# Design review of a minibinder against a HEPN domain protein

The target was the pEK499-p136 HEPN domain-containing protein from Bacteria candidate phyla, possibly a single domain of it.

Target sequence: MNDLQGELALEIKRCTELFNSQIFINYSVFTQSAFIEILIRLDYVLQKLSKQGNRINWTNDIQINQDVADVTDLVSNLRNAACHNESFLNYISNSNIKFVFNSFSGKCPNAIQIGQNQTLGCEYEDDIAFYYGDKRIYLIRHIKRLLEDLPPYIKDLKSKIQTD

Starting binder: NKIKSVELELTIDEDGAVDAFLKIKFLYKDEDTGEETDVTVTTQIQKAPDPDGVTEEELKLILELALNIVKRIAS

Folding the sequences together gives this model.
């Protein structure tokens, strides 16, 4: 028996503390750092569950493509994008000026246009959309839902895993 | 859409890095329903460090980018 269950539970507790702190609703210079932290912790939990045969794979409100097949992929890709400056989109070609982090609180589809007719925005008046590059994650529809979905999977982790 | 406020804060570091924080509050009008809702957009734009500092033309590009975002939202 290992302490994986307790480790993952602690990660979710930290994410829940960040979520409840209102830091994502009251945007400040610290919001990006908190967002990177919650992505790193959620990615760790989701990847561990996936390797244990309990992948969280829902696709609601997710822009599906070759890189992102479900919410587990979305979190992983956003975490990677947030950790690598070179994946940022340049708004002005032939310059070192780039978008880093975009937040859209409330309904504003297609609010910002970036490169090749690509737009950023939020489809919902009751949510906040966060972007690194062209990948979007919603605070309520994605992050809050993950925080609600994960505890049962973590509690049942040993009972669902079979090894030869 | 009806702009309520635009806040732009530029920070220029000693190494020539620029960090631009743009915050736009506006009233979004749904074309189908006519309903209006409050929206906040926050965008962080950066220029990488450069030992020669930041040029006037780079500052103009950052300001033009910010203005174009506001114009698109208002249109």
């Amino acid at each position: 028996m290992n302490d994986l269950q307790g480790e993952l539970a602690l990660e979710i507790k930290r994410c829940t503390e960040l979520f409840n702190s209102q830091i994502f609703i009251n945007y400040s210079v610290f919001t990006q750092s908190a967002f990177i932290e919650i992505l790193i912790r959620l990615d760790y939990v989701l990847q561990k569950l996936s390797k244990q045969g309990n992948r969280i794979n829902w696709t609601n409100d997710i822009q599906i493509n070759q890189d992102v097949a479900d919410v587990t992929d979305l979190v992983s890709n956003l975490r990677n994008a947030a950790c690598h400056n070179e994946s940022f989109l340049n708004y002005i070609s032939n310059s070192n000026i780039k978008f880093v982090f975009n937040s859209f609180s409330g309904k504003c589809p297609n609010a910002i246009q970036i490169g090749q007719n690509q737009t950023l925005g939020c489809e919902y008046e009751d949510d906040i959309a966060f972007y690194y590059g062209d990948k979007r994650i919603y605070l309520i529809r994605h992050i809050k839902r993950l925080l609600e979905d994960l505890p049962p999977y973590i509690k049942d982790l040993k009972s669902k895993i079979q090894t030869d | 859409n009806k702009i309520k406020s635009v806040e732009l804060e530029l920070t220029i570091d000693e190494d020539g890095a620029v960090d631009a924080f743009l915050k736009i509050k506006f009233l979004y009008k749904d074309e189908d329903t006519g309903e209006e809702t409050d929206v906040t957009v926050t965008t962080q734009i950066q220029k990488a460090p450069d030992p020669d500092g930041v040029t006037e033309e780079e500052l103009k590009l950052i300001l033009e980018l910010a203005l174009n975002i506001v114009k698109r939202i208002a249109s």

All structures and outcomes here were computed, and none was confirmed by experiment.

1. The first round combined Y28D on strand 2, T43Y on strand 3 and E58H on helix 1. Y28 had rested on target K107, C108 and P109, T43 had touched target F99 and hydrogen-bonded to N102, and E58 had grazed target N96 and I97. The prediction for the set was affinity-reducing, so the starting binder remained the current lead. Y43 reached target F104, A111 and I112 but lost N102, while D28 only brushed target K107. Losing the ring at 28 plausibly contributed.

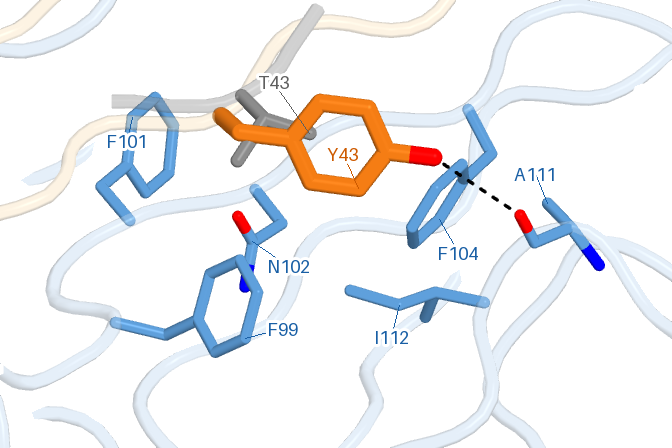
T43Y near target F99, N102, F104 and I112, with the old side chain gray, the new one orange and target residues blue. These views use one predicted model apiece and draw its polar contacts as dashes; a bond that most other predictions lack is treated as absent in the text.

2. Y28F altered the same ring, and Q44E changed a strand 3 residue whose backbone paired with target V100 and F101. The pair seemed to leave predicted affinity intact and was not kept. Both residues preserved their contacts, suggesting that the hydroxyl at 28 was dispensable.

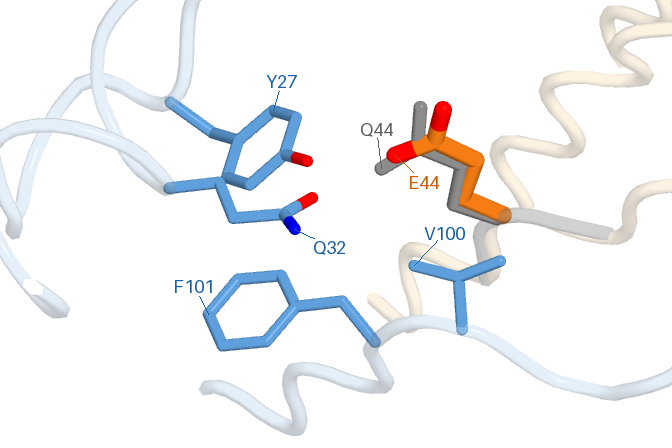
Q44E beside target Y27, Q32, V100 and F101.

3. T37I and V39T lay on strand 3, where T37 had skimmed target K107 and E125, and V39 had covered target G106 and C108. The variant's predicted affinity came out ahead, and it became the current lead. I37 settled against target K107 and E125. T39 kept valine's contacts and added a hydrogen bond to the target K107 backbone, probably because threonine offers a hydroxyl within a similar shape.

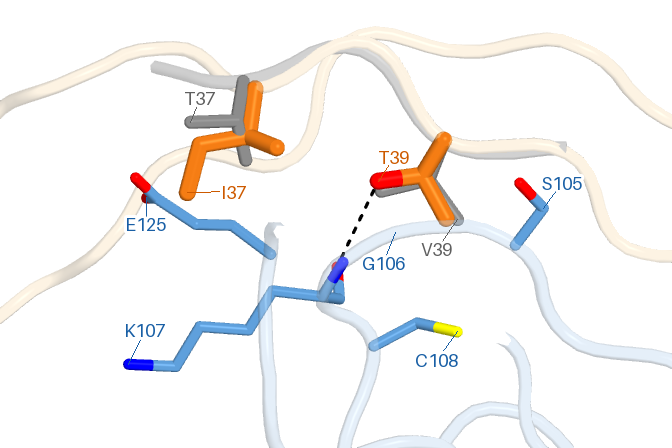
V39T and T37I with target G106, K107, C108 and E125.

4. Y28Q replaced the ring on the target's K107–P109 loop, and T43N replaced the partner of target N102. In the model, the binder ended up binding worse, and both were dropped. N43 kept its hydrogen bond, but Q28 held only target K107, and binder D30 lost its salt bridge to that lysine. The uncovered loop was the likelier cause.

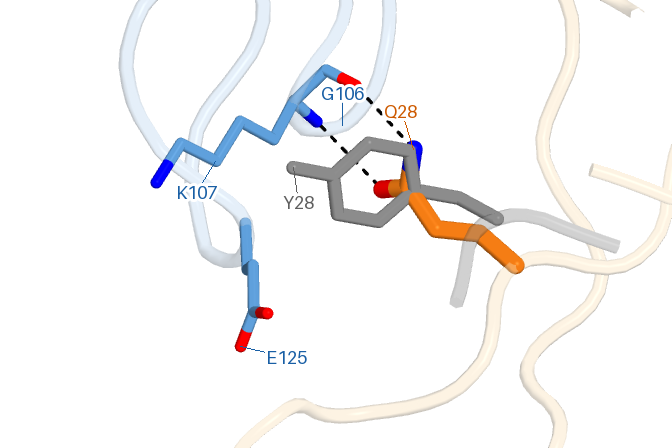
Y28Q near target G106, K107 and E125, with the old binder overlaid on the new pose.

5. E58K and I62E changed helix 1, where E58 had grazed target I97 and I62 had pressed against it. This set was predicted to underperform the current lead by a wide margin and was discarded. K58 made no steady contact, E62 still met target I97, and binder L61 and L65 lost target I97 and Y91, respectively. A charge against this hydrophobic patch may have unsettled the helix.

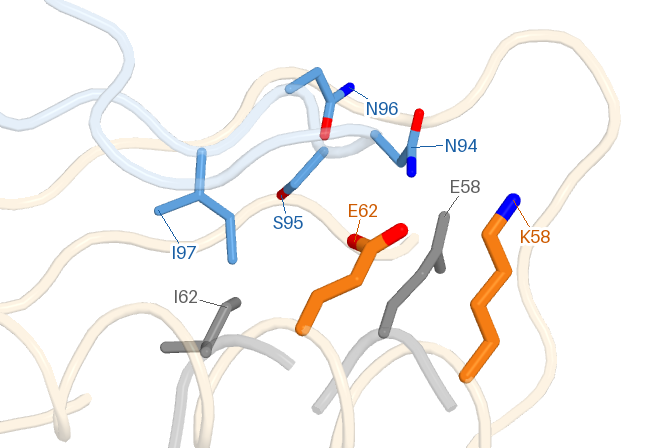
I62E and E58K near target N96 and I97, with the old binder overlaid on the new pose.

6. E35Q removed a strand 3 charge close to target E125. R72Y replaced a helix arginine that lay along target I112 and hydrogen-bonded to Q113 and the N110 backbone. Versus the current lead, the variant was predicted to be the weaker binder and was set aside. Q35 had no stable partner, and Y72 touched target A111, I112 and Q113 without either hydrogen bond, which probably accounted for the decline.

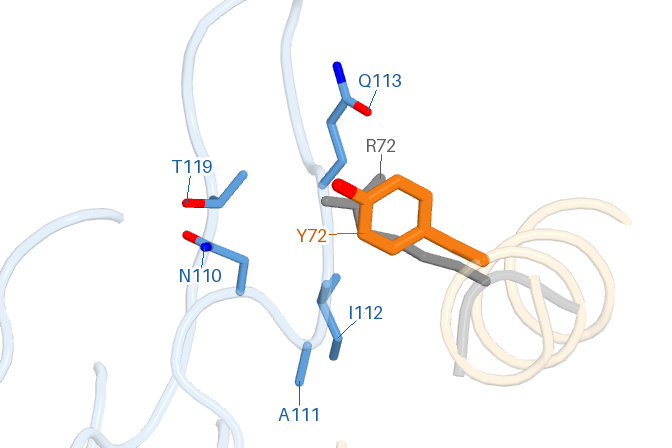
R72Y beside target N110, A111, I112 and Q113.

7. Y28R alone replaced the tyrosine lying on target K107, C108 and P109. The prediction marked it as strongly affinity-reducing, and Y28 stayed. R28 bonded to the target K107 backbone and formed a salt bridge with target E125, but left C108 and P109. Binder F26 also lost target C108, and binder D30 lost its salt bridge. New polar contacts apparently could not replace a flat ring on this loop.

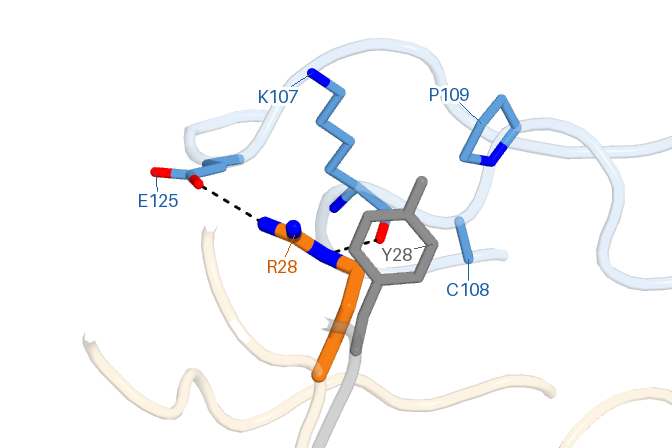
Y28R with target K107, C108, P109 and E125.

8. V41Q changed a strand 3 valine touching target F104, while R72F removed the arginine bonded to target N110 and Q113. Together they seemed to diminish predicted affinity sharply, and neither was kept. Q41 met target F104 and I112, and F72 met target A111 and I112 without hydrogen bonds. Either the lost bonds or an amide among hydrophobic groups could have been responsible.

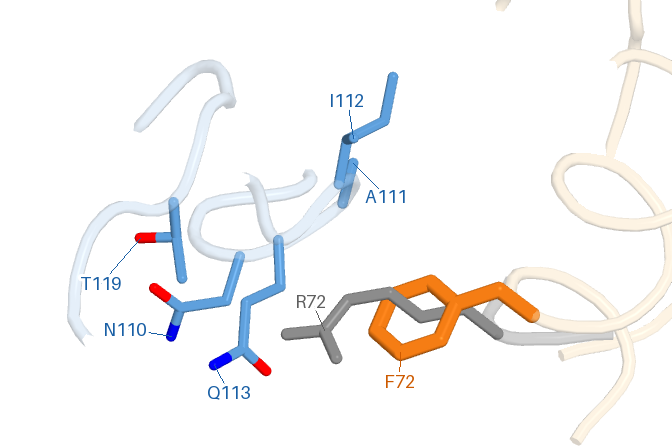
R72F near target N110, A111, I112 and Q113.

9. T42H changed a strand 3 residue that leaned on target Y27 and paired with the S103 backbone. Its modelled affinity, set against the current lead, came out ahead, and it was carried forward. H42 kept both interactions, while binder F21 lost contact with target Y27. Histidine's ring may have fitted the tyrosine better, though the contacts alone did not explain the gain.

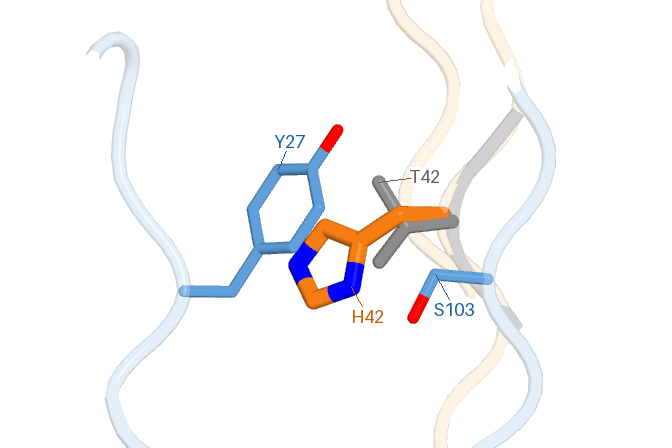
T42H beside target Y27 and S103.

10. Q46E altered a strand 3 residue that paired with the target K98 backbone and touched V100. The binder ended up with about the same predicted affinity, and Q46 was retained. E46 made the same contacts, presumably because backbone pairing depended little on the choice of amide or acid.

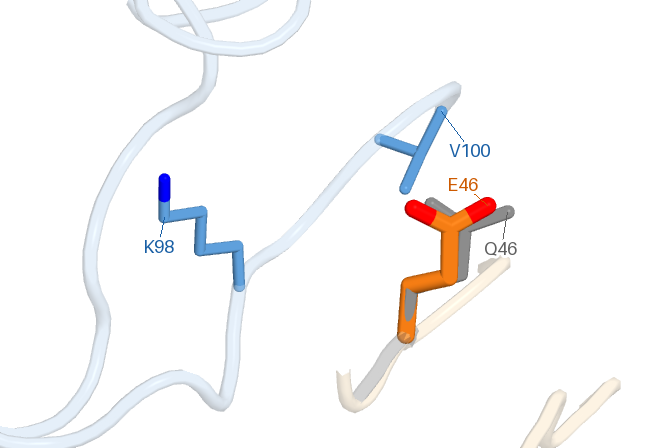
Q46E with target K98 and V100.

11. I69Y enlarged a helix residue seated against target F99 and I112. In computed standing it fell far below the current lead, and it was dropped. Y69 touched the same pair, but binder A48 and I73 lost target N96 and A111, respectively. The bulkier ring may have wedged the surfaces apart.

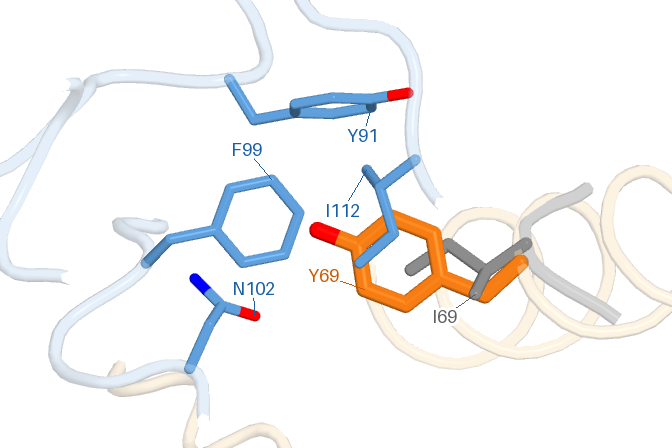
I69Y among target Y91, F99, N102 and I112.

12. Y28L, V41S and R72E changed the residues that met the target's K107–P109 loop, F104 and N110–Q113 stretch, respectively. Versus the current lead, the variant was expected to be a far weaker binder and was rejected. L28 touched only target G106, S41 traded target F104 for a bond to the S105 backbone, and E72 lost arginine's hydrogen bonds. Any of these could have contributed.

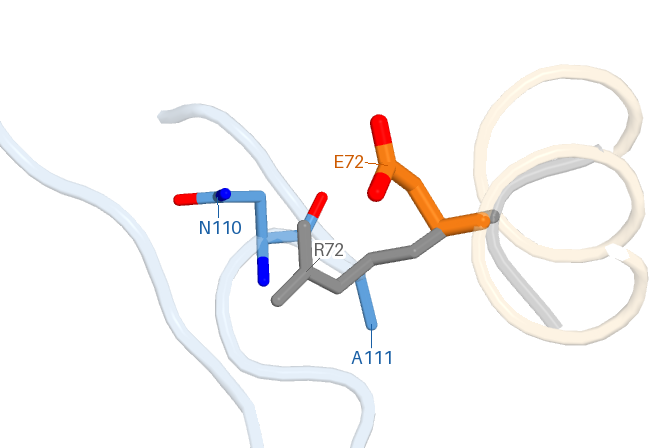
R72E near target N110 and A111, with the old binder overlaid on the new pose.

13. T40A and Q44E changed strand residues paired with the target backbone at S105 and at V100 and F101, while L65A trimmed a helix residue touching target Y91 and F99. The set was modelled as affinity-reducing and was not kept. Strand pairing survived and E44 gained a hydrogen bond to target Q32, but A65 merely grazed target I92. Since Q44E had been tolerated in round 2, lost helix packing was the likeliest explanation.

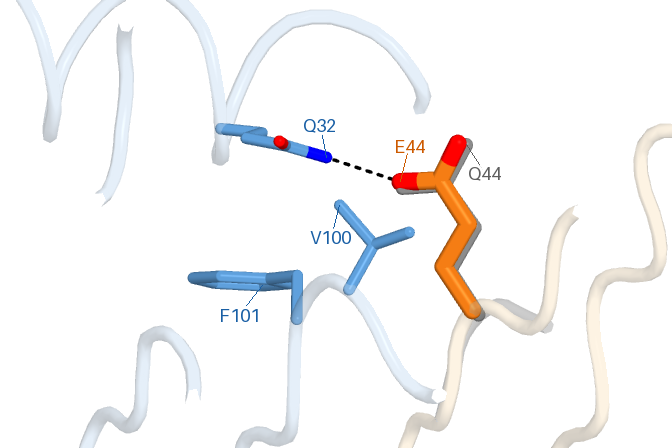
Q44E with target Q32, V100 and F101.

14. I37T restored the original residue where isoleucine had contacted target K107 and E125. It seemed to leave computed affinity unchanged, and I37 stayed. T37 touched only target E125. This suggested that V39T had supplied most of the gain in round 3.

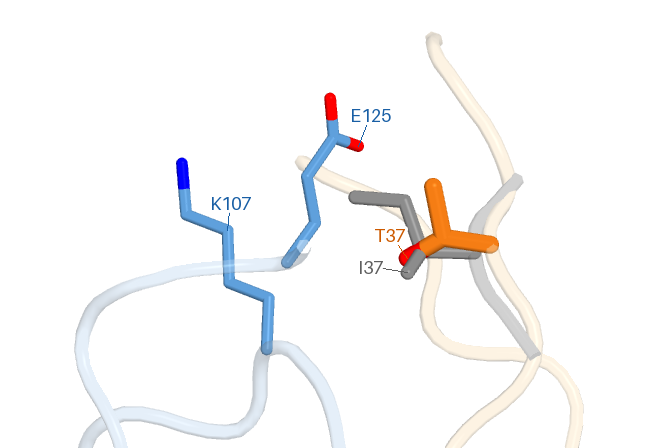
I37T beside target K107 and E125.

15. T39L and T43I replaced the threonines bonded to the target K107 backbone and to N102. The variant's predicted affinity came out far behind the current lead's, and it was discarded. I43 spread across target F99, N102, F104 and I112, but both hydrogen bonds vanished and binder Y28 left its place on the target loop. The larger L39 may have displaced that ring.

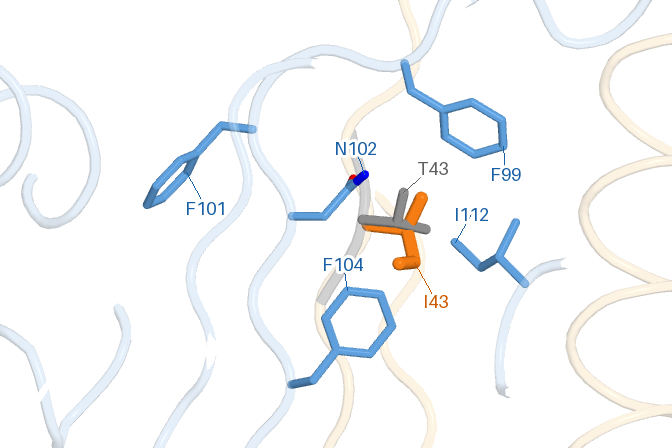
T43I among target F99, N102, F104 and I112.

16. T39Y replaced the threonine lying along target G106–C108, and L61I changed a helix residue touching target I92 and I97. As modelled, the binder ended up binding much worse, and neither was kept. I61 preserved its contacts. Y39 bonded to the backbone of target E125 instead of K107, and binder Y28 lost target C108 and P109, again suggesting crowding at position 39.

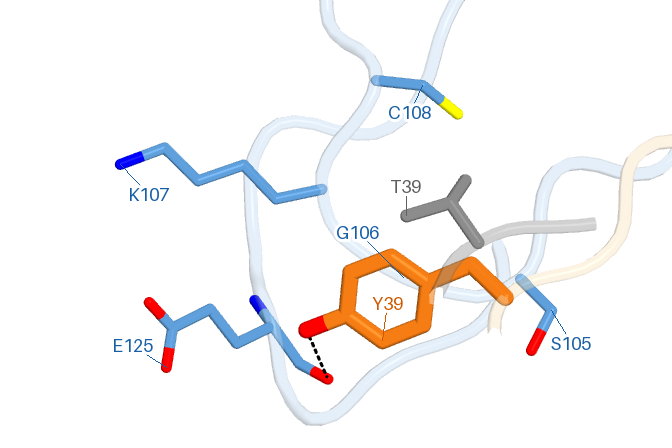
T39Y near target S105, G106, K107, C108 and E125.

17. E35K reversed the charge near target E125, T43S trimmed the partner of target N102, and L65V shortened the residue on target Y91 and F99. This set was predicted to outperform the current lead and replaced it. K35 formed a salt bridge with target E125, S43 kept its hydrogen bond, and V65 met target I92 and F99. Turning repulsion into attraction was a plausible reason, though no substitution was tested alone.

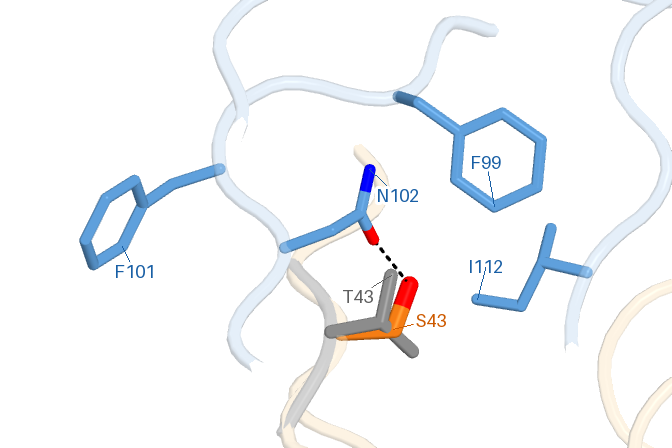
T43S with target F99, F101, N102 and I112.

The best design came from round 17 and carried E35K, T37I, V39T, T42H, T43S and L65V. It was predicted to bind far better than the starting binder, with a confidently modelled interface.

Final binder: NKIKSVELELTIDEDGAVDAFLKIKFLYKDEDTGKEIDTTVHSQIQKAPDPDGVTEEELKLILEVALNIVKRIAS

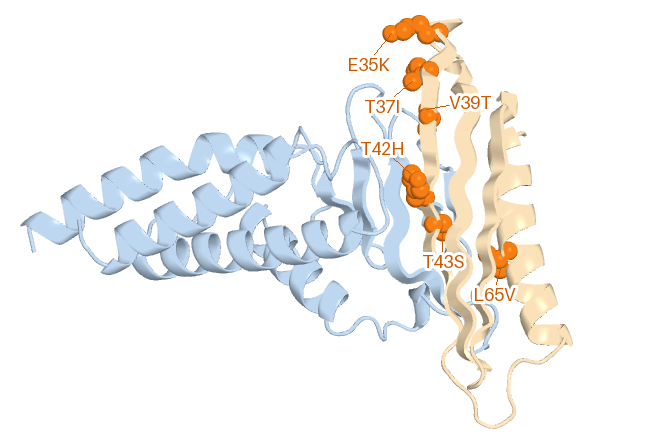
The final complex, with the target pale blue, the binder pale orange and side chains that differ from the start as orange spheres.

Overall, the predictions favored a binder whose strand 3 paired with the target's K98–S105 strand through positions 40, 42, 44 and 46, with histidine preferred to threonine at 42 and glutamate tolerated at 44 and 46. At the target's G106–P109 loop, they favored an aromatic ring at 28 and a compact threonine at 39, with binder D30 bridging to target K107. The best design also placed lysine at 35 opposite target E125, and a small hydroxyl side chain at 43 opposite target N102.

Against target I92, I97, F99, F104 and I112, the favored designs had aliphatic side chains at 41, 61, 62, 65 and 69, with arginine at 72 supplying hydrogen bonds nearby. Single substitutions argued against arginine at 28 and tyrosine at 69. Combined substitutions argued, less directly, against other nonaromatic residues at 28, bulk at 39 or 43, polar groups at 41 or 62, alanine at 65 and the loss of R72.